The target is a response regulator receiver protein from Paraburkholderia, possibly one domain of a larger protein: MFVILLVDDDTKFLLALRTVLEGEGYRVLSAPDGKIAVATAMQQRPDLIVTDWIMPRVDGVAFCRWLKSRPATDSIPVVMLSAALLPLPAEPPWNVFLRKPVSTERLLEVVASCLDERVRLFGPFTPARNESPVTAASVPQRTLPNEQRD

The starting binder is a nanobody: DVQLVESGGGLVQAGGSLRLSCAASGFTIRDAITYWGRQAPGKGREWVSGIRSLSGRTAYASSVKGRFTISRDNAKNTLYLQMNNLKPEDTALYYCVKRGYERIGEGEYILNFDYWGQGTQVTVSS

The predicted pose of the binder on its target:
């Protein structure tokens, strides 16, 4: 069972998203701002984070940079979900950006895709591959992009 | 524009060492996710080693762990792969790779696009 952390200061939006994600079989954690989100991510080590950009105290960008700076959390995929019109950073500290509004169907597709990718590029949730060395032809099964979009 | 230029490949006897370099331009290597891939003759592309953007944490395929070391020099904007105790099975075209964003429709960007260099050939004789 995957654990998803939702970070947004809009309580009604959080409840709506929680309902959708729990209906898909995910375990959901919530944080109302980046400061609480930092503490939650350190303690609970979620498999994926969905965060808003504009939040009080610690905003979404600062939160993502913090996550990516630390070995314990640097491999957690992050979906930035924002209504903001500001230009994206040249090298964003998140894996996916979605502009609000986004459909439930599209959000679920993105979440599933990020969770599928996490083994290859995102770190600590790597299967126990170090128990059996594999041949070069099969190691790791995600050495190339997961799509033919080079 | 993003460019990745690999060098340092060549012919080496089994048990030998090589150091590959990848000169990057058009982006700051410290801030990007970069990795080495390889393609052996008649085989698919294989992920070899990567380095996380901000944390600098490294990871390796089990087939090279303990023999290969990835590093970067942020001042030179260059990624390296030190390959020790080379085996004939390591013979491949080695690529430097940067993850990038792909625009998927209006207002959606996914870290799902790879920029590939031209590759540098490593040949390990028995």
């Amino acid at each position: 069972m995957f654990v998803i952390l939702l970070v947004d200061d809009d309580t009604k939006f959080l409840l709506a998203l929680r309902t959708v994600l729990e209906g898909e079989g995910y375990r959901v954690l919530s944080a109302p701002d980046g400061k609480i989100a930092v503490a939650t991510a350190m303690q609970q080590r979620p498999d994926l984070i969905v965060t808003d950009w504009i939040m009080p105290r610690v905003d979404g960008v600062a939160f993502c940079r913090w996550l990516k700076s630390r070995p314990a959390t640097d491999s957690i995929p992050v979906v930035m979900l924002s209504a903001a019109l500001l230009p994206l950073p040249a090298e964003p500290p998140w894996n996916v950006f979605l502009r609000k509004p986004v459909s439930t169907e599209r959000l679920l597709e993105v979440v599933a895709s990020c969770l599928d990718e996490r083994v290859r590029l995102f770190g600590p949730f790597t299967p126990a591959r170090n128990e059996s060395p594999v041949t070069a032809a099969s190691v790791p099964q995600r050495t190339l992009p997961n799509e033919q979009r080079d | 524009d993003v460019q990745l230029v690999e060098s340092g490949g060549g012919l080496v006897q089994a048990g030998g060492s090589l150091r590959l370099s990848c000169a990057a331009s058009g982006f700051t290597i410290r801030d990007a996710i970069t990795y080495w891939g390889r393609q052996a003759p008649g085989k698919g592309r294989e992920w070899v080693s990567g380095i996380r953007s901000l944390s600098g944490r490294t990871a390796y395929a089990s087939s090279v762990k303990g023999r290969f070391t990835i590093s970067r020099d942020n001042a030179k904007n260059t990624l390296y792969l030190q390959m020790n105790n080379l085996k004939p099975e390591d013979t491949a075209l080695y690529y430097c790779v940067k993850r990038g964003y792909e625009r998927i429709g209006e207002g959606e960007y996914i870290l799902n696009f790879d920029y590939w260099g031209q590759g540098t050939q490593v040949t390990v004789s028995s």

In the starting model, the binder's CDR2 loop rests on a target helix carrying R65, K68 and S69, and on the following loop around D74. Its CDR3 runs along the target strand from V96 to R99 and reaches the neighboring loop, from E91 to N95.

All structures and outcomes here are computed, and none is measured at the bench. Numbering is sequential along each chain, not by an antibody scheme. Every swap is made in the incumbent, the best binder so far, and each design is compared with it.

## Positions 54 and 98

What happens when L54E in CDR2 joins K98R in CDR3? Predicted affinity decreases sharply, and neither swap is kept.

The binder's L54 lies against the target's R65, K68 and S69, while its K98 forms a salt bridge with the target's E91. The variant has no reliable docking position, so its contacts are unknown. Glutamate might seem suited to a basic patch, but leucine may be valuable for covering the greasy stems of those side chains. Arginine keeps lysine's charge while changing its shape. Either swap could be responsible.

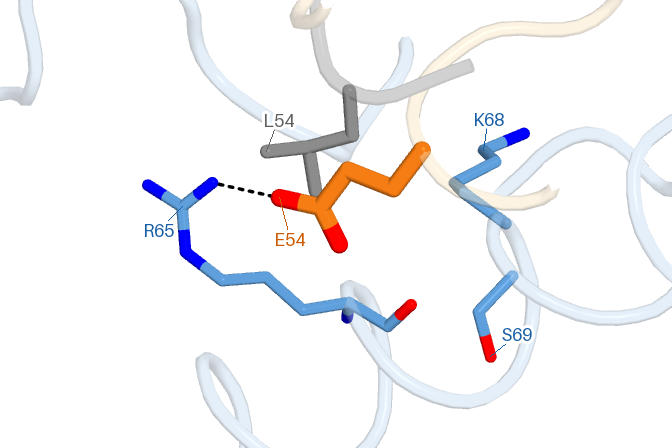
L54E beside the target's R65, K68 and S69, with the old side chain gray, the new one orange and target residues blue. These views use one predicted model apiece and draw its polar contacts as dashes; a bond that most other predictions lack is treated as absent in the text.

## Position 114

Does D114F, at the end of CDR3, make a difference? Predicted affinity is essentially unchanged, and the incumbent stays.

The aspartate has no consistent partner. With phenylalanine the binder shifts, the backbone at 114 hydrogen-bonds to that of the target's Q141, and the binder's Y115 meets the target's P140. These new contacts bring no net gain.

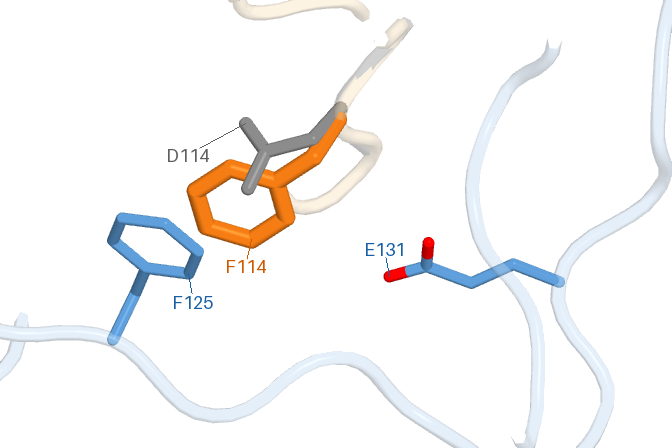
D114F with the target's F125 and E131, the old binder laid onto the new pose.

## Position 98

How does the binder fare with K98A? It underperforms badly in silico, so lysine remains.

Alanine cannot make the salt bridge to the target's E91, and no dependable complex emerges. This single swap suggests that the charge pair is an anchor, though it does not settle whether arginine could serve.

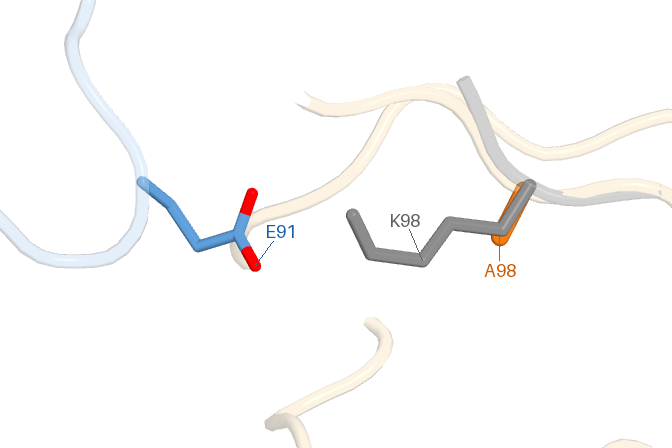
K98A near the target's E91, the variant laid onto the earlier design's pose.

## Position 27

What about F27L in CDR1? Predicted affinity decreases, and the swap is dropped.

The binder's F27 only grazes the target's E91, yet with leucine the docking becomes uncertain. So faint a contact hardly explains the loss. The ring may instead support the shape of CDR1.

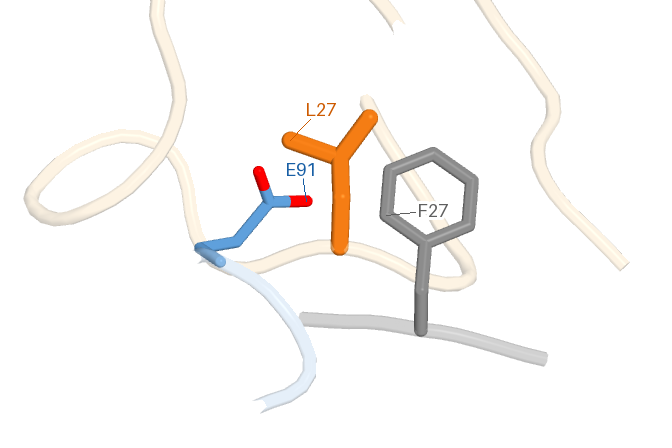
F27L shown with the target's E91.

## Position 55

What does one added methyl group do in S55T? The design falls far below the incumbent in silico and is set aside.

The binder's S55 sits against the target's S69 and D74, hydrogen-bonds to D74, and shares a backbone hydrogen bond with the target's K68. Threonine retains a hydroxyl, but the model finds no convincing placement for the variant. A branched side chain probably crowds this close fit or strains the turn.

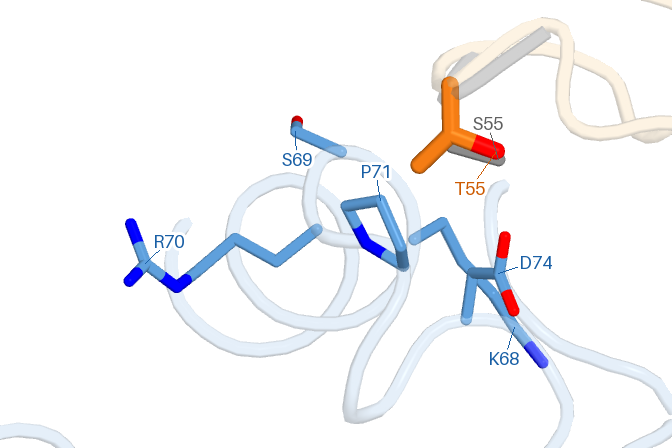
S55T among the target's K68, S69, R70, P71 and D74, the variant laid onto the earlier design's pose.

## Position 110

And I110H, where CDR3 follows the target strand? This design outperforms the incumbent in silico and takes its place.

Both isoleucine and histidine rest on the target's V96, although the binder's position shifts. A flat, polar ring may suit a partly exposed spot better than a branched hydrocarbon, but the contacts alone do not explain the gain.

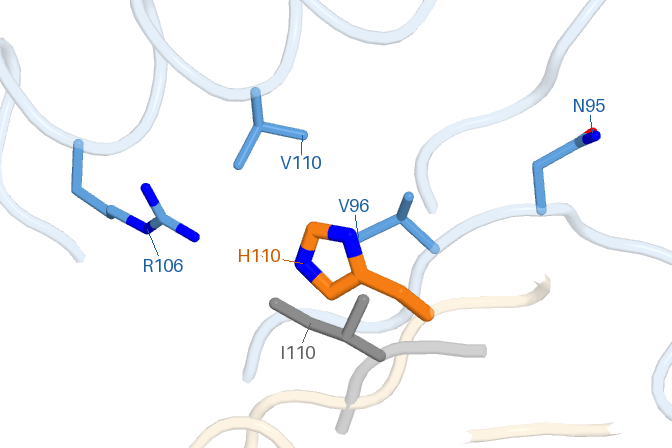
I110H with the target's N95, V96, R106 and V110.

## Positions 99, 107 and 110

What comes of combining R99Y, G107Q and H110V in CDR3? A large decrease in predicted affinity follows, and all three are discarded.

In the incumbent, the binder's R99 brushes the target's L121, H110 lies on the target's V96, and G107 makes a backbone hydrogen bond with the target's own R99. The variant has no trustworthy pose. Glycine permits backbone angles that glutamine resists, which could matter for this pairing, but the three effects cannot be separated.

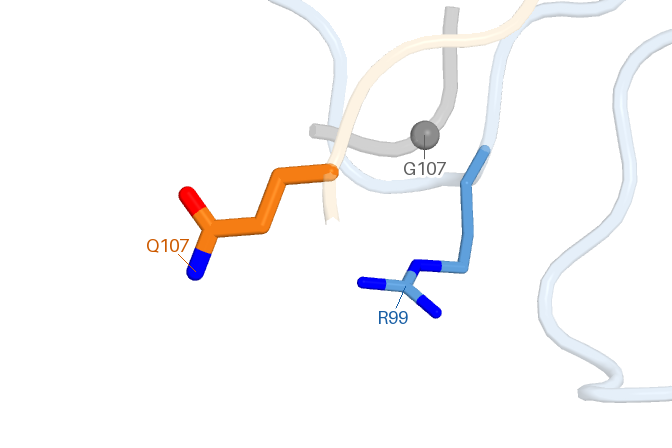
G107Q beside the target's R99, the variant laid onto the earlier design's pose.

## Positions 27, 31 and 101

How do F27R, D31E and Y101I work together? They underperform by a wide margin in silico, leaving the incumbent in place.

The binder's D31 contacts the target's E91, which F27 just reaches. Its Y101 lies against the target's P92 and W94 and hydrogen-bonds to their backbones. Isoleucine offers neither a ring nor a hydroxyl, and a longer acid at 31 might be repelled by E91. Since the variant does not dock reliably, these remain possibilities.

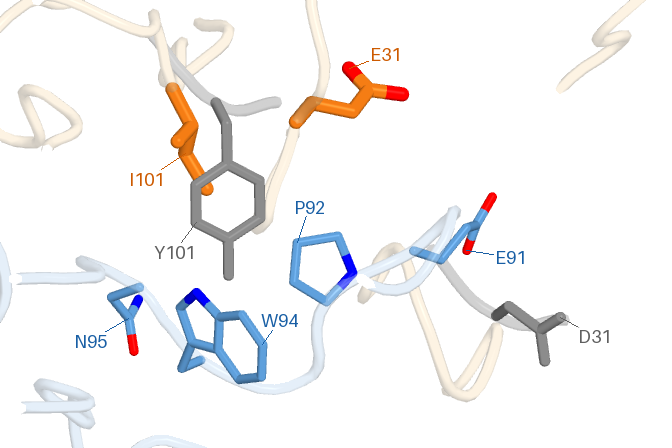
Y101I and D31E with the target's E91, P92, W94 and N95.

## Position 27 again

Does a small polar residue suit this spot, as in F27N? Predicted affinity decreases steeply, and phenylalanine stays.

Again there is only a glancing contact with the target's E91 to lose, and again no clear complex forms. Asparagine costs more than leucine did, which fits a role for a large hydrophobic side chain in supporting the binder's own loop.

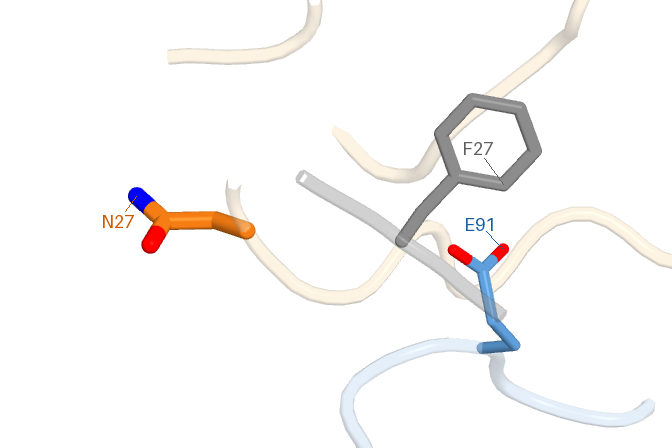
F27N near the target's E91, the variant laid onto the earlier design's pose.

## Position 35

What follows from Y35N in CDR1? Predicted affinity increases, and this becomes the incumbent.

The tyrosine has no regular contact with the target. With asparagine, the binder repositions and residue 35 lightly touches the target's F125. Removing the bulky ring may make room for that phenylalanine, which would matter more than the faint contact itself.

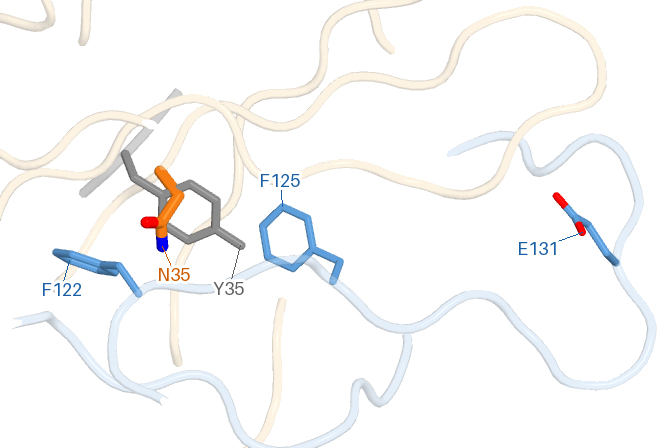
Y35N with the target's F122, F125 and E131.

## Positions 31, 101 and 108

What if D31E comes with Y101S and E108K? The trio underperforms heavily in silico and is not retained.

Besides altering the binder's D31 next to the target's E91, this strips away the ring that covers the target's P92 and W94. It also reverses the charge of the binder's E108, which rests on the target's L98 and forms a salt bridge with its R106. Lysine would be expected to repel that arginine. No credible pose remains, and no single swap can be blamed.

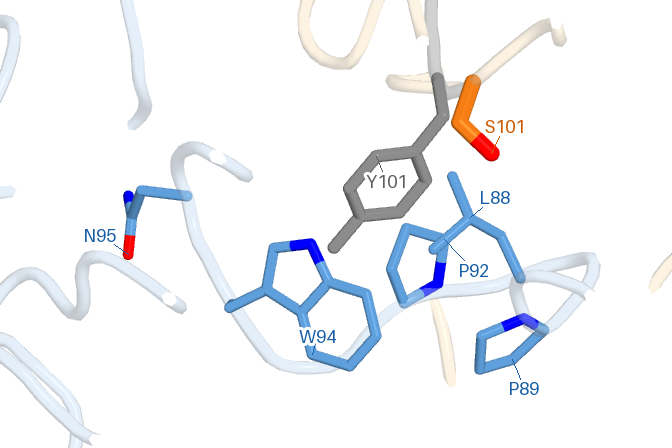
Y101S with the target's L88, P89, P92, W94 and N95.

## Positions 35, 50 and 109

Where do N35L, G50Y and Y109H lead? Predicted affinity decreases greatly, so the incumbent holds.

The binder shifts, and L35 loses the light touch that asparagine had on the target's F125. Position 50 has no lasting target contact as glycine or tyrosine. The binder's H109, like Y109, lies on the target's L88 and F97 and keeps the backbone hydrogen bond to F97. Histidine may cover that hydrophobic patch less well, or added bulk at 35 and 50 may obstruct F125, but the contacts say little about so large a loss.

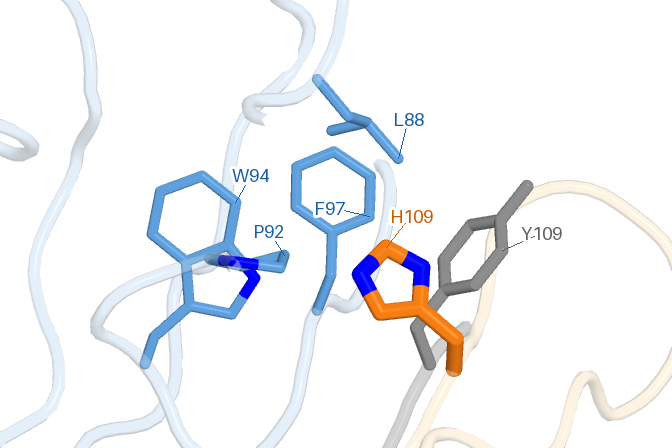
Y109H with the target's L88, P92, W94 and F97.

## Position 104

With the target's R106 nearby, what does I104D do? It markedly underperforms in silico, and isoleucine is kept.

The binder's I104 makes only slight contact with that arginine. An acid could in principle pair with it, yet the variant has no well-defined docking. The contacts leave this unexplained, though the shape of CDR3 may be disturbed.

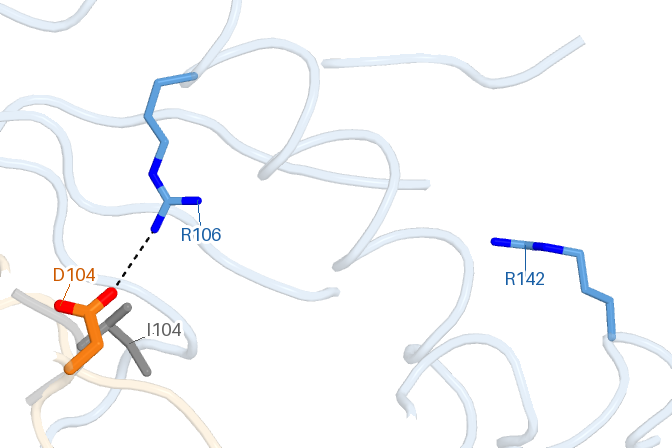
I104D with the target's R106 and R142.

## Positions 51, 55 and 109

How about I51S, S55M and Y109L? Here predicted affinity decreases drastically, and none carries forward.

The binder's I51 has no consistent target partner. Methionine at 55 removes the hydroxyl available to the target's D74, and leucine at 109 removes the ring lying on the target's L88 and F97. The variant cannot be placed with confidence. Given the threonine result, crowding at 55 is plausible, though not isolated here.

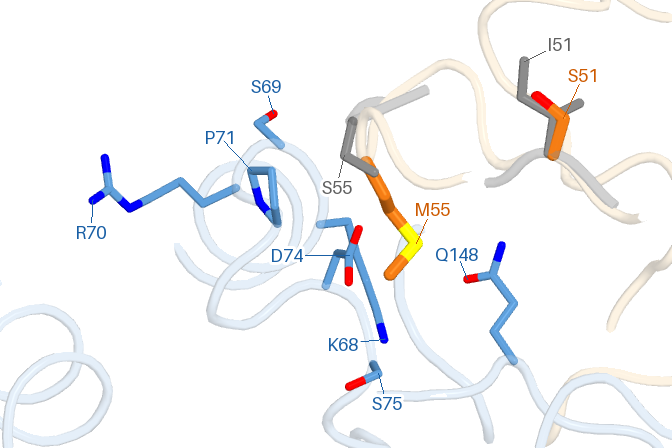
S55M and I51S with the target's K68, S69, R70, P71, D74, S75 and Q148, the variant laid onto the earlier design's pose.

## Positions 53, 101 and 103

What is the effect of S53E, Y101W and R103E? Together they outperform the incumbent in silico, and all three are adopted.

The binder's E53 reaches the target's K68, where serine had no steady contact. W101 gives up tyrosine's hydrogen bonds but lies across the target's P92, W94 and now N95. Position 103 stays without a regular partner. As the pose moves, the binder's R52 loses its salt bridge to the target's D74 and its contact with S75, and nears the like-charged K68. The binder's L54 also leaves the target's S69. A broader ring and an acid near lysine may outweigh these costs, but the credit belongs to the set.

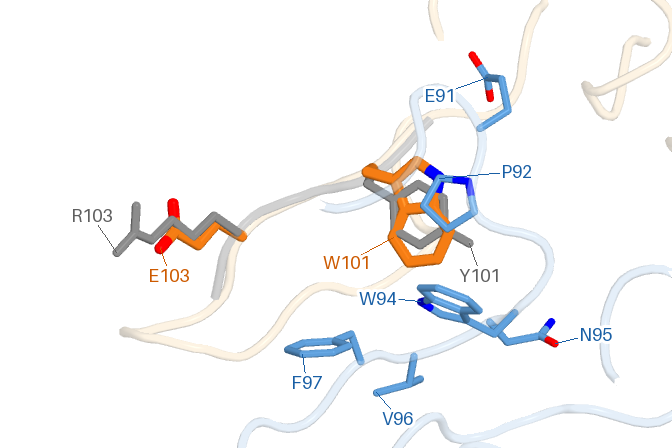
Y101W and R103E with the target's E91, P92, W94, N95, V96 and F97.

## Positions 35 and 114

What happens when N35D accompanies D114F? Predicted affinity increases, and both swaps enter the incumbent.

The binder's residue 35 now sits against the target's F125, both before and after the swap. Its D114 only skims the target's F125 and T126, whereas F114 rests on F125, ring against ring. The pose adjusts, so that the binder's D31 forms a salt bridge with the target's R65, R52 regains its bridge to the target's D74, and the binder's R99 hydrogen-bonds to the backbone of the target's G123. D114F alone was neutral in the starting binder, so the gain may come from N35D, the pairing or the altered background.

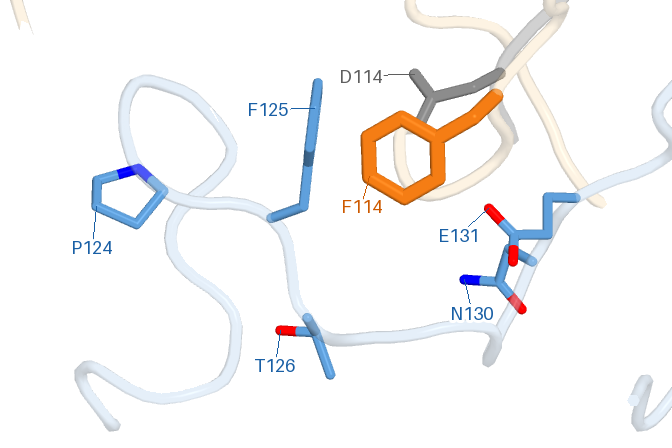
D114F with the target's P124, F125, T126, N130 and E131.

## The resulting binder

That design is the best overall. It carries Y35D, S53E, Y101W, R103E, I110H and D114F, and far outperforms the start in silico, with a confidently modelled interface.

Its sequence is: DVQLVESGGGLVQAGGSLRLSCAASGFTIRDAITDWGRQAPGKGREWVSGIRELSGRTAYASSVKGRFTISRDNAKNTLYLQMNNLKPEDTALYYCVKRGWEEIGEGEYHLNFFYWGQGTQVTVSS

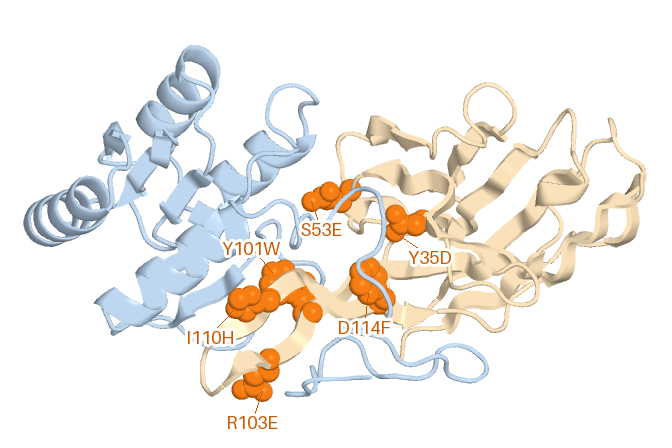
The whole final complex, with the target pale blue, the binder pale orange and side chains that differ from the start as orange spheres.

## What this target asks for

The predictions favor a CDR3 that pairs its backbone with the target strand through G107, Y109 and L111. Around that pairing, the best binder has lysine at 98 for the target's E91, an acid at 108 for its R106, a broad aromatic at 101 over its P92 and W94, tyrosine at 109 on its L88 and F97, and histidine at 110 on its V96. In CDR2, the predictions favor a small serine at 55, with the binder's R52 and R57 also engaging the target's D74, and E53 and L54 meeting its K68. The target's F125 appears to want room, with a short polar side chain at binder position 35 and hydrophobic neighbors such as W47 and F114. Several of these preferences rest on contacts or combined swaps alone.

The clearest changes to avoid, by these predictions, are removing the charge at 98, enlarging S55, placing an acid at 104, and replacing F27 with a smaller or polar residue. The last two show that a binder residue can matter even when it hardly meets the target.